# Designing a minibinder for SsrA-binding protein

The target is SsrA-binding protein from Coprothermobacter proteolyticus.

Target sequence: MKVLAQNRRARHDYQILETYEAGIVLSGDEVKSAKEGNVQLRDAFVRVENGEAWLYNMHIAPYEKTGEPFRGDSKRKRKLLLHKREINKILGYLTQKGLTAIPLSMYVNDRGFIKVSIGVAKGKKMVDKRQTIKERDIERELRREGKIRY

Starting binder: DAEFEQAFKNHKLQSESVMEAAKEDEELREEAAKALKKLKKRVEKSPTAEQVFDVNAGVQYLYYKMKDLAEEKREANQ

Predicted structure:
């Protein structure tokens, strides 16, 4: 197994509740670029649409070979390959408030399949966001009363 | 070159995984073998690793398709 990319931010920002191993549909040029480590997972997320799982916002840098002009969208959505049972479980989680699905890593297995580890995750700062909203509402009220100046 | 040779080896290993996924149902074995024969012809005519990677993406798709179809047939026969 060879790791191609990791979502290091995910370890700090999310509690990972469950993981899935998915295949991913890439073009040959994207495969070459990904094997060279030109993948960024930090802002990527998973959606389920029409019974299919899609990876959004993942960046794969264009593979430069023989001066071919870049024409592709480096952040195009990419189809994830999962069993139907797994897609349905992820969809069920995604209907719950506060849960998201994110890529955790991309790797090549011993048969040469490119895989993505998908985590169903809960944001660690979700409680903090509710507290921040309360603090912001209090701060807004104080400004309205003229007690806080710019 | 080593990357091209590895891509070709991976095609063989991945094709074996497809046949393993289809092994318990004769109709699926025939469908998998037919699809893999076409993919093998394409990989044999691929001059670059990138072209082999394109073919191998098709093999991976076929693998997941065969796994799902095998499960559906198993459930229908139970």

Every structure and outcome described here is a computer prediction, and none has been measured in the lab.

## Round 1: D to L at position 68

Can leucine replace this aspartate in the binder's third helix? The variant scores far below the starting design, which remains the template, the best design so far and the base for the next substitution.

D68 hydrogen bonds to the target's H83 and the backbone of K84. With leucine, the binder cannot be placed reliably, possibly because a hydrocarbon side chain cannot satisfy those polar partners.

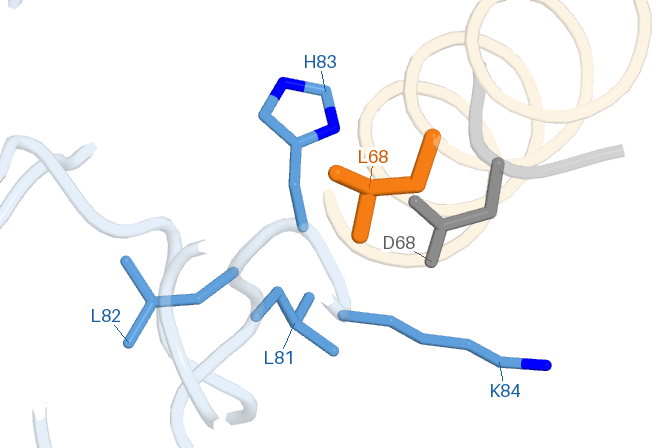
D to L at position 68 near target L81, L82, H83 and K84, with the old side chain gray, the new one orange and target residues blue. These views use one predicted model apiece and draw its polar contacts as dashes; the text counts only contacts that most of the models share.

## Round 2: F to I at position 53

What happens when an aromatic ring in the third helix becomes a branched chain? Isoleucine comes out behind in the prediction, so F53 stays.

Phenylalanine lies along a target helix, touching G28, V31, K32 and K35. Isoleucine reaches only G28 and V31, and the binder's N10 also loses touch with target G112. The smaller side chain appears to cover too little of the helix.

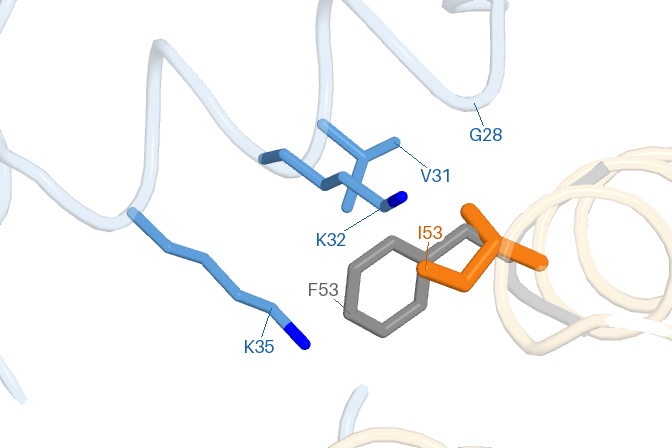
F to I at position 53, with target G28, V31, K32 and K35.

## Round 3: F to Y at position 53

How does tyrosine fare in the same place? It scores above the template and is carried forward.

Y53 meets the same target residues as phenylalanine, so the contacts alone do not explain the gain. Its hydroxyl may suit the polar surroundings of K32 and K35 while the ring preserves the packing.

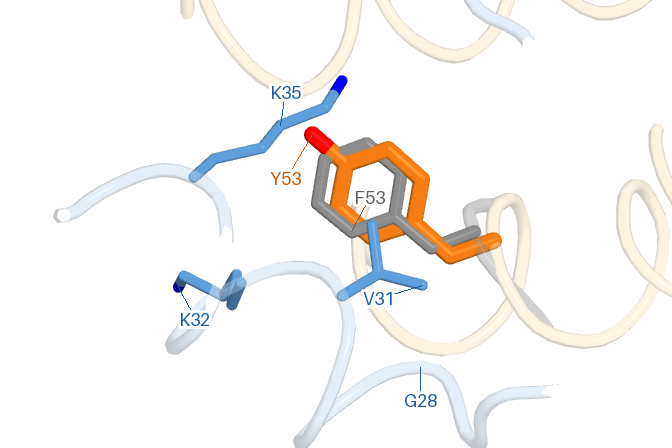
F to Y at position 53, with target G28, V31, K32 and K35.

## Round 4: E to I at position 50

What follows from removing a negative charge early in the third helix? Isoleucine comes out ahead in the prediction and joins the template.

E50 rests against target G28 and forms a salt bridge with K32, but it also sits near the negatively charged D29. I50 gives up the bridge and nestles against G28, D29 and K32. Relief from repulsion, together with that packing, probably outweighs the loss.

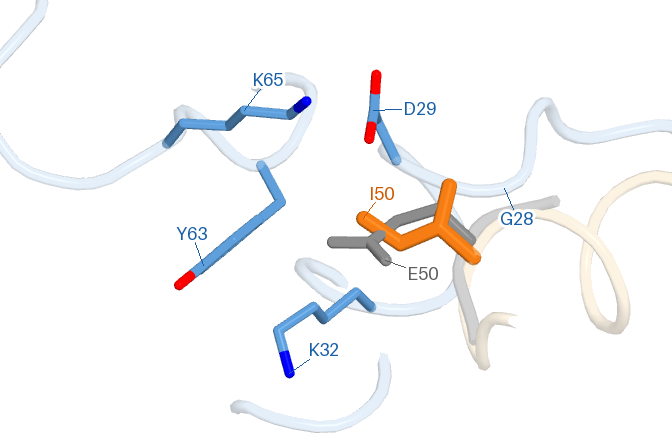
E to I at position 50, with target G28, D29, K32, Y63 and K65.

## Round 5: S to D at position 17

Does adding a charge to the binder's first helix matter? Aspartate finishes about level with the template, which keeps serine.

S17 hydrogen bonds to target R111 and touches F113. D17 instead forms a salt bridge with R111, and binder N10 gains contacts with G112 and F113. However, binder L13 and Q14 lose their hydrogen bonds to the target's R111–G112 loop, so gains and losses may cancel.

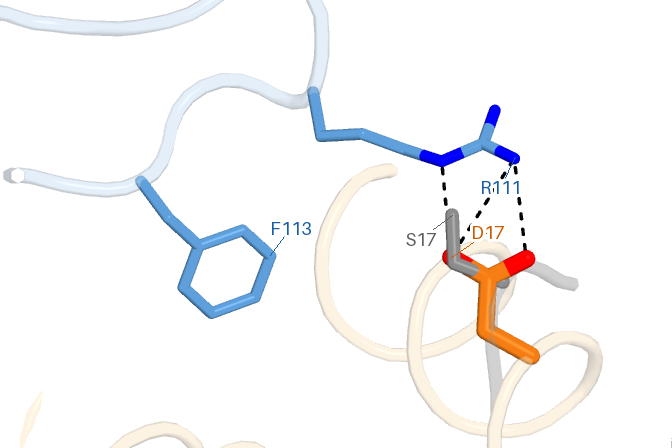
S to D at position 17, with target R111 and F113.

## Round 6: N to D at position 10

What about aspartate earlier in that helix? The prediction is essentially unchanged, and N10 stays.

Either residue leans against target G112. The two are similar in size and shape, and the added charge finds no salt bridge partner.

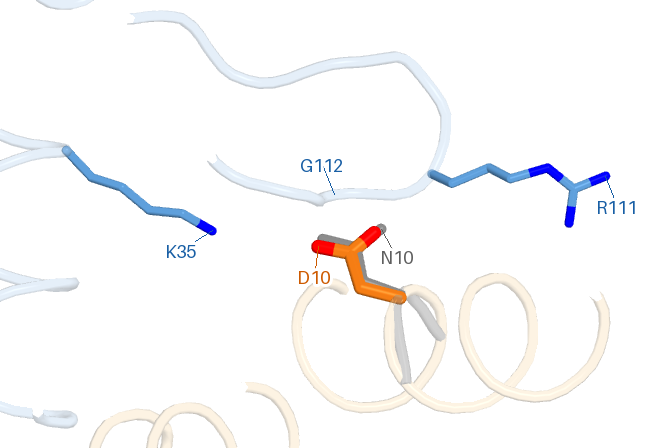
N to D at position 10, with target K35, R111 and G112.

## Round 7: N to I at position 10

Can this position take a hydrophobic residue? Isoleucine scores far below the template and is dropped.

I10 still touches target G112, but the contacts around target R111 change. Binder L13 and Q14 lose their hydrogen bonds to it and E16 loses its salt bridge, although S17 now presses against it. A branched, nonpolar side chain may unsettle this polar network.

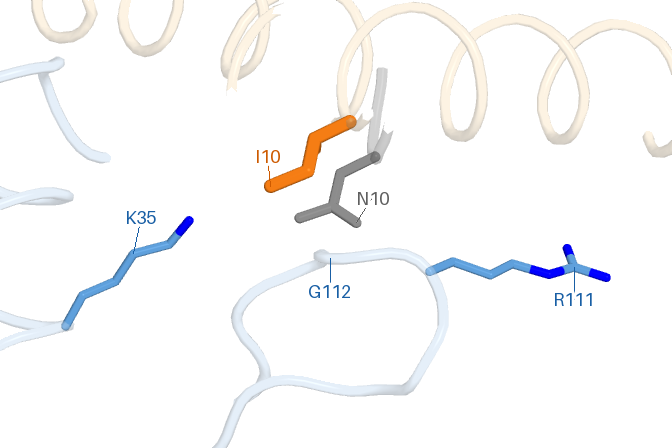
N to I at position 10, with target K35, R111 and G112.

## Round 8: I to F at position 50

How does a larger hydrophobic residue do at position 50? Phenylalanine comes out far behind in the prediction, so I50 remains.

The ring keeps contact with target K32 but leaves G28 and D29 for the target's Y63 and K65. It may be too bulky for the spot against the helix that isoleucine occupies.

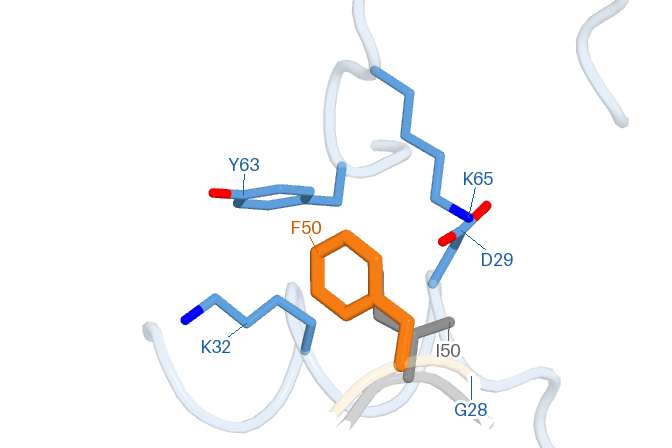
I to F at position 50, with target G28, D29, K32, Y63 and K65.

## Round 9: Q to H at position 14

Can histidine stand in for glutamine in the first helix? It scores below the template and is set aside.

Q14 hydrogen bonds to the backbone of target R111 and G112 and lies against R111 and F113. Histidine retains only the F113 contact, perhaps because its ring cannot position polar atoms as the flexible amide does. Elsewhere, binder Q60 loses its bond to target I114, while binder N56 gains contact with F113 and binder Y63 loses it.

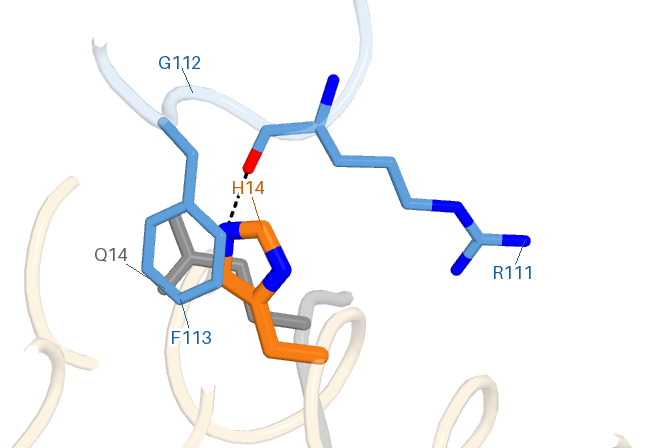
Q to H at position 14, with target R111, G112 and F113.

## Round 10: D to N at position 68

What if aspartate 68 becomes its neutral amide? Asparagine comes out ahead in the prediction and enters the template.

N68 still touches target H83 and bonds to the backbone of K84, but trades the H83 hydrogen bond for one to the backbone of L82. Binder Y64 loses its contact with H83. Unlike aspartate or leucine, asparagine has a side chain that both donates and accepts hydrogen bonds, which likely suits this exposed backbone.

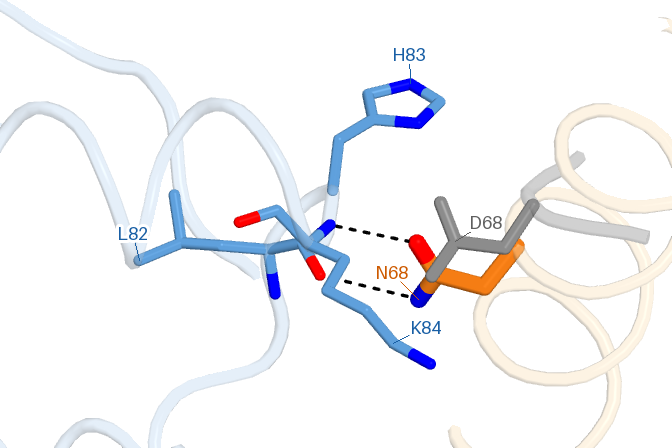
D to N at position 68, with target L82, H83 and K84.

## Round 11: S to D at position 17

Does aspartate 17 behave differently with N68 in place? This time it scores below the template, and serine stays.

The salt bridge to target R111 forms again, at the cost of serine's F113 contact and the loop hydrogen bonds from binder L13 and Q14. Now binder N10 gains nothing in return, which may explain the poorer outcome despite new contacts from the third helix.

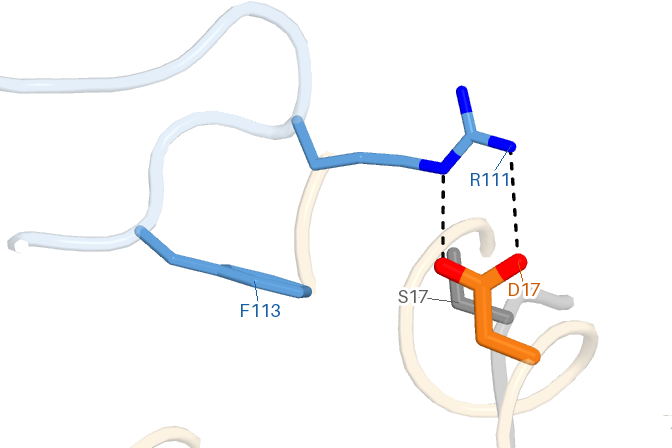
S to D at position 17, with target R111 and F113.

## Round 12: S to P at position 17

And proline at the same site? It falls far behind in the prediction and is not kept.

P17 only grazes target R111, without serine's hydrogen bond or F113 contact. More distant contacts also go, including the salt bridge from binder E72 to target K84. Proline lacks the backbone NH that a helix relies on, so it may distort the first helix.

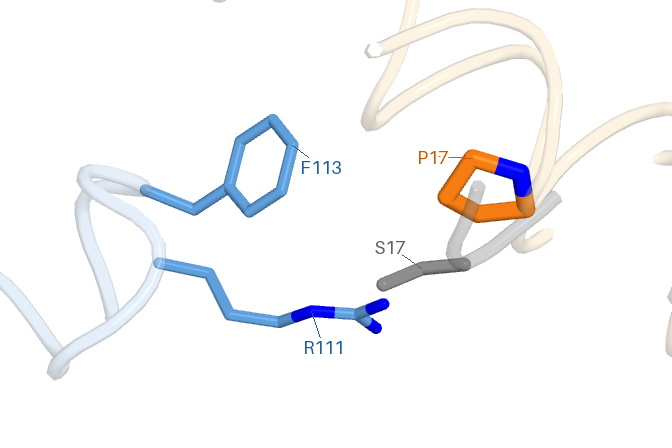
S to P at position 17, with target R111 and F113.

## Round 13: Q to V at position 60 and Y to F at position 63

What happens when two residues in the third helix become less polar together? The pair scores far below the template, and neither is retained.

In the template, Q60 sits against target L81 and F113 and bonds to the backbone of I114, while binder Y63 also touches F113. The variant has no dependable predicted placement, so its contacts cannot be read, and neither substitution can be blamed alone.

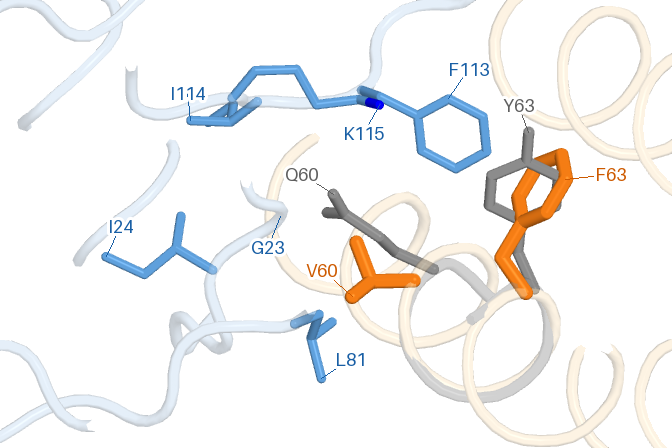
Q to V at position 60 and Y to F at position 63, overlaid on the template's pose, with target G23, I24, L81, F113, I114 and K115.

## Round 14: L to Q at position 13 and D to F at position 54

How do simultaneous substitutions in the first and third helices fare? They come out far behind in the prediction, leaving the template unchanged.

Q13 keeps the backbone hydrogen bond to target R111 but loses leucine's packing there. F54 merely brushes target S27 and G28, whereas D54 bonds to the backbone of G28. Binder E16 also loses its salt bridge to R111. Either substitution, or both, could be responsible.

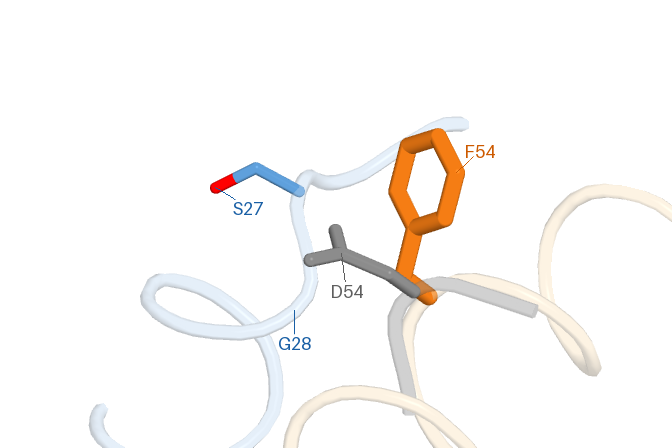
D to F at position 54, with target S27 and G28.

## Round 15: Q to S at position 14

Can a shorter polar residue serve at position 14? Serine scores below the template, so glutamine stays.

Like histidine, S14 touches target F113 but makes no hydrogen bonds to the backbone of R111 or G112. Binder L13 also lets go of R111, although N10 gains a bond to it. Together, the two variants suggest that glutamine's reach and geometry both matter.

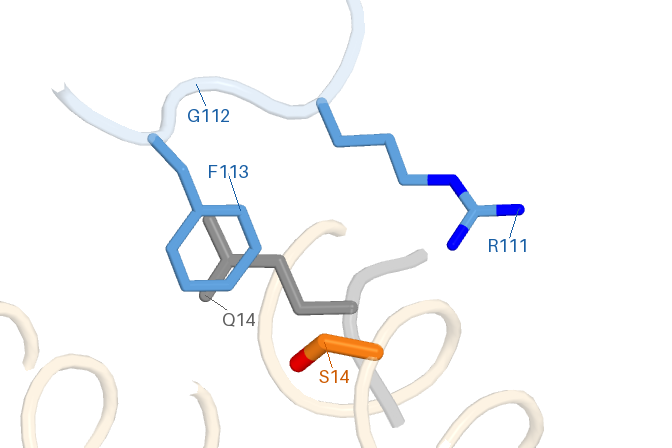
Q to S at position 14, with target R111, G112 and F113.

## Round 16: Q to H at position 60 and Y to I at position 61

What comes of changing these neighbours in the third helix? The pair scores above the template and is adopted.

H60 gives up the hydrogen bond to target I114, stays against L81 and F113, and adds G23. I61 keeps tyrosine's contact with L81 and also reaches target V25. Broader packing plausibly outweighs the lost bond, though neither substitution is tested alone.

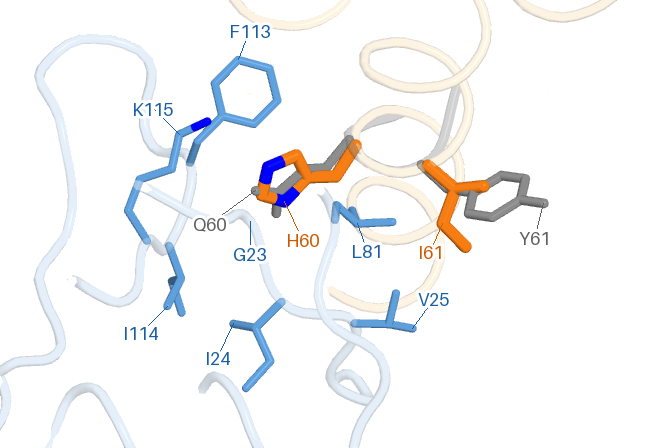
Q to H at position 60 and Y to I at position 61, with target G23, I24, V25, L81, F113, I114 and K115.

## The final design

The best design overall is the one from round 16, carrying I50, Y53, H60, I61 and N68. It comes out far ahead of the start in the prediction, and its interface is modelled with confidence.

Final binder: DAEFEQAFKNHKLQSESVMEAAKEDEELREEAAKALKKLKKRVEKSPTAIQVYDVNAGVHILYYKMKNLAEEKREANQ

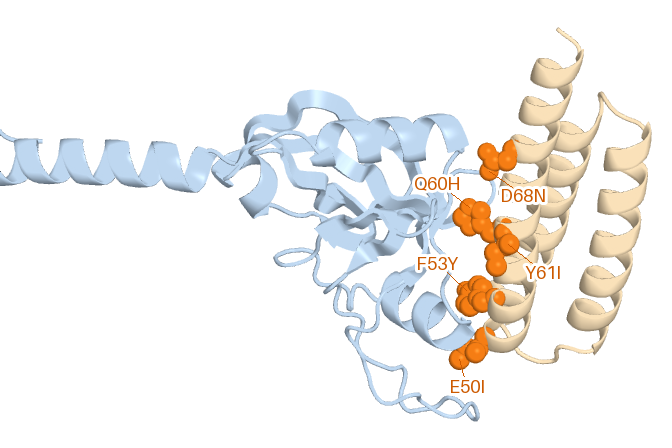
The final complex, with the target pale blue, the binder pale orange and side chains that differ from the start as orange spheres.

## What this target wants from a binder

Along the target helix from G28 to K35, the predictions favor a medium-sized, uncharged residue at binder position 50 and an aromatic ring at 53. Tyrosine does best at 53, and in the final model it also hydrogen bonds to K35. Over the target's G23, V25, L81 and F113, they favor the combined packing of binder H60 and I61.

Where the target exposes its backbone, the predictions favor amides: binder Q14 for R111 and G112, and N68 for L82 and K84. Small polar residues suit positions 10 and 17. The final model also retains the bond from binder D54 to target G28, with binder glutamates pairing with target K32, K84 and R85.

The predictions argue against leucine at 68, isoleucine at 10 or 53, phenylalanine at 50, histidine or serine at 14, and proline at 17, as well as the paired substitutions tried at 60 and 63 and at 13 and 54. They also give no reason to pursue a salt bridge that displaces hydrogen bonds, as with D17, or puts like charges side by side, as with E50.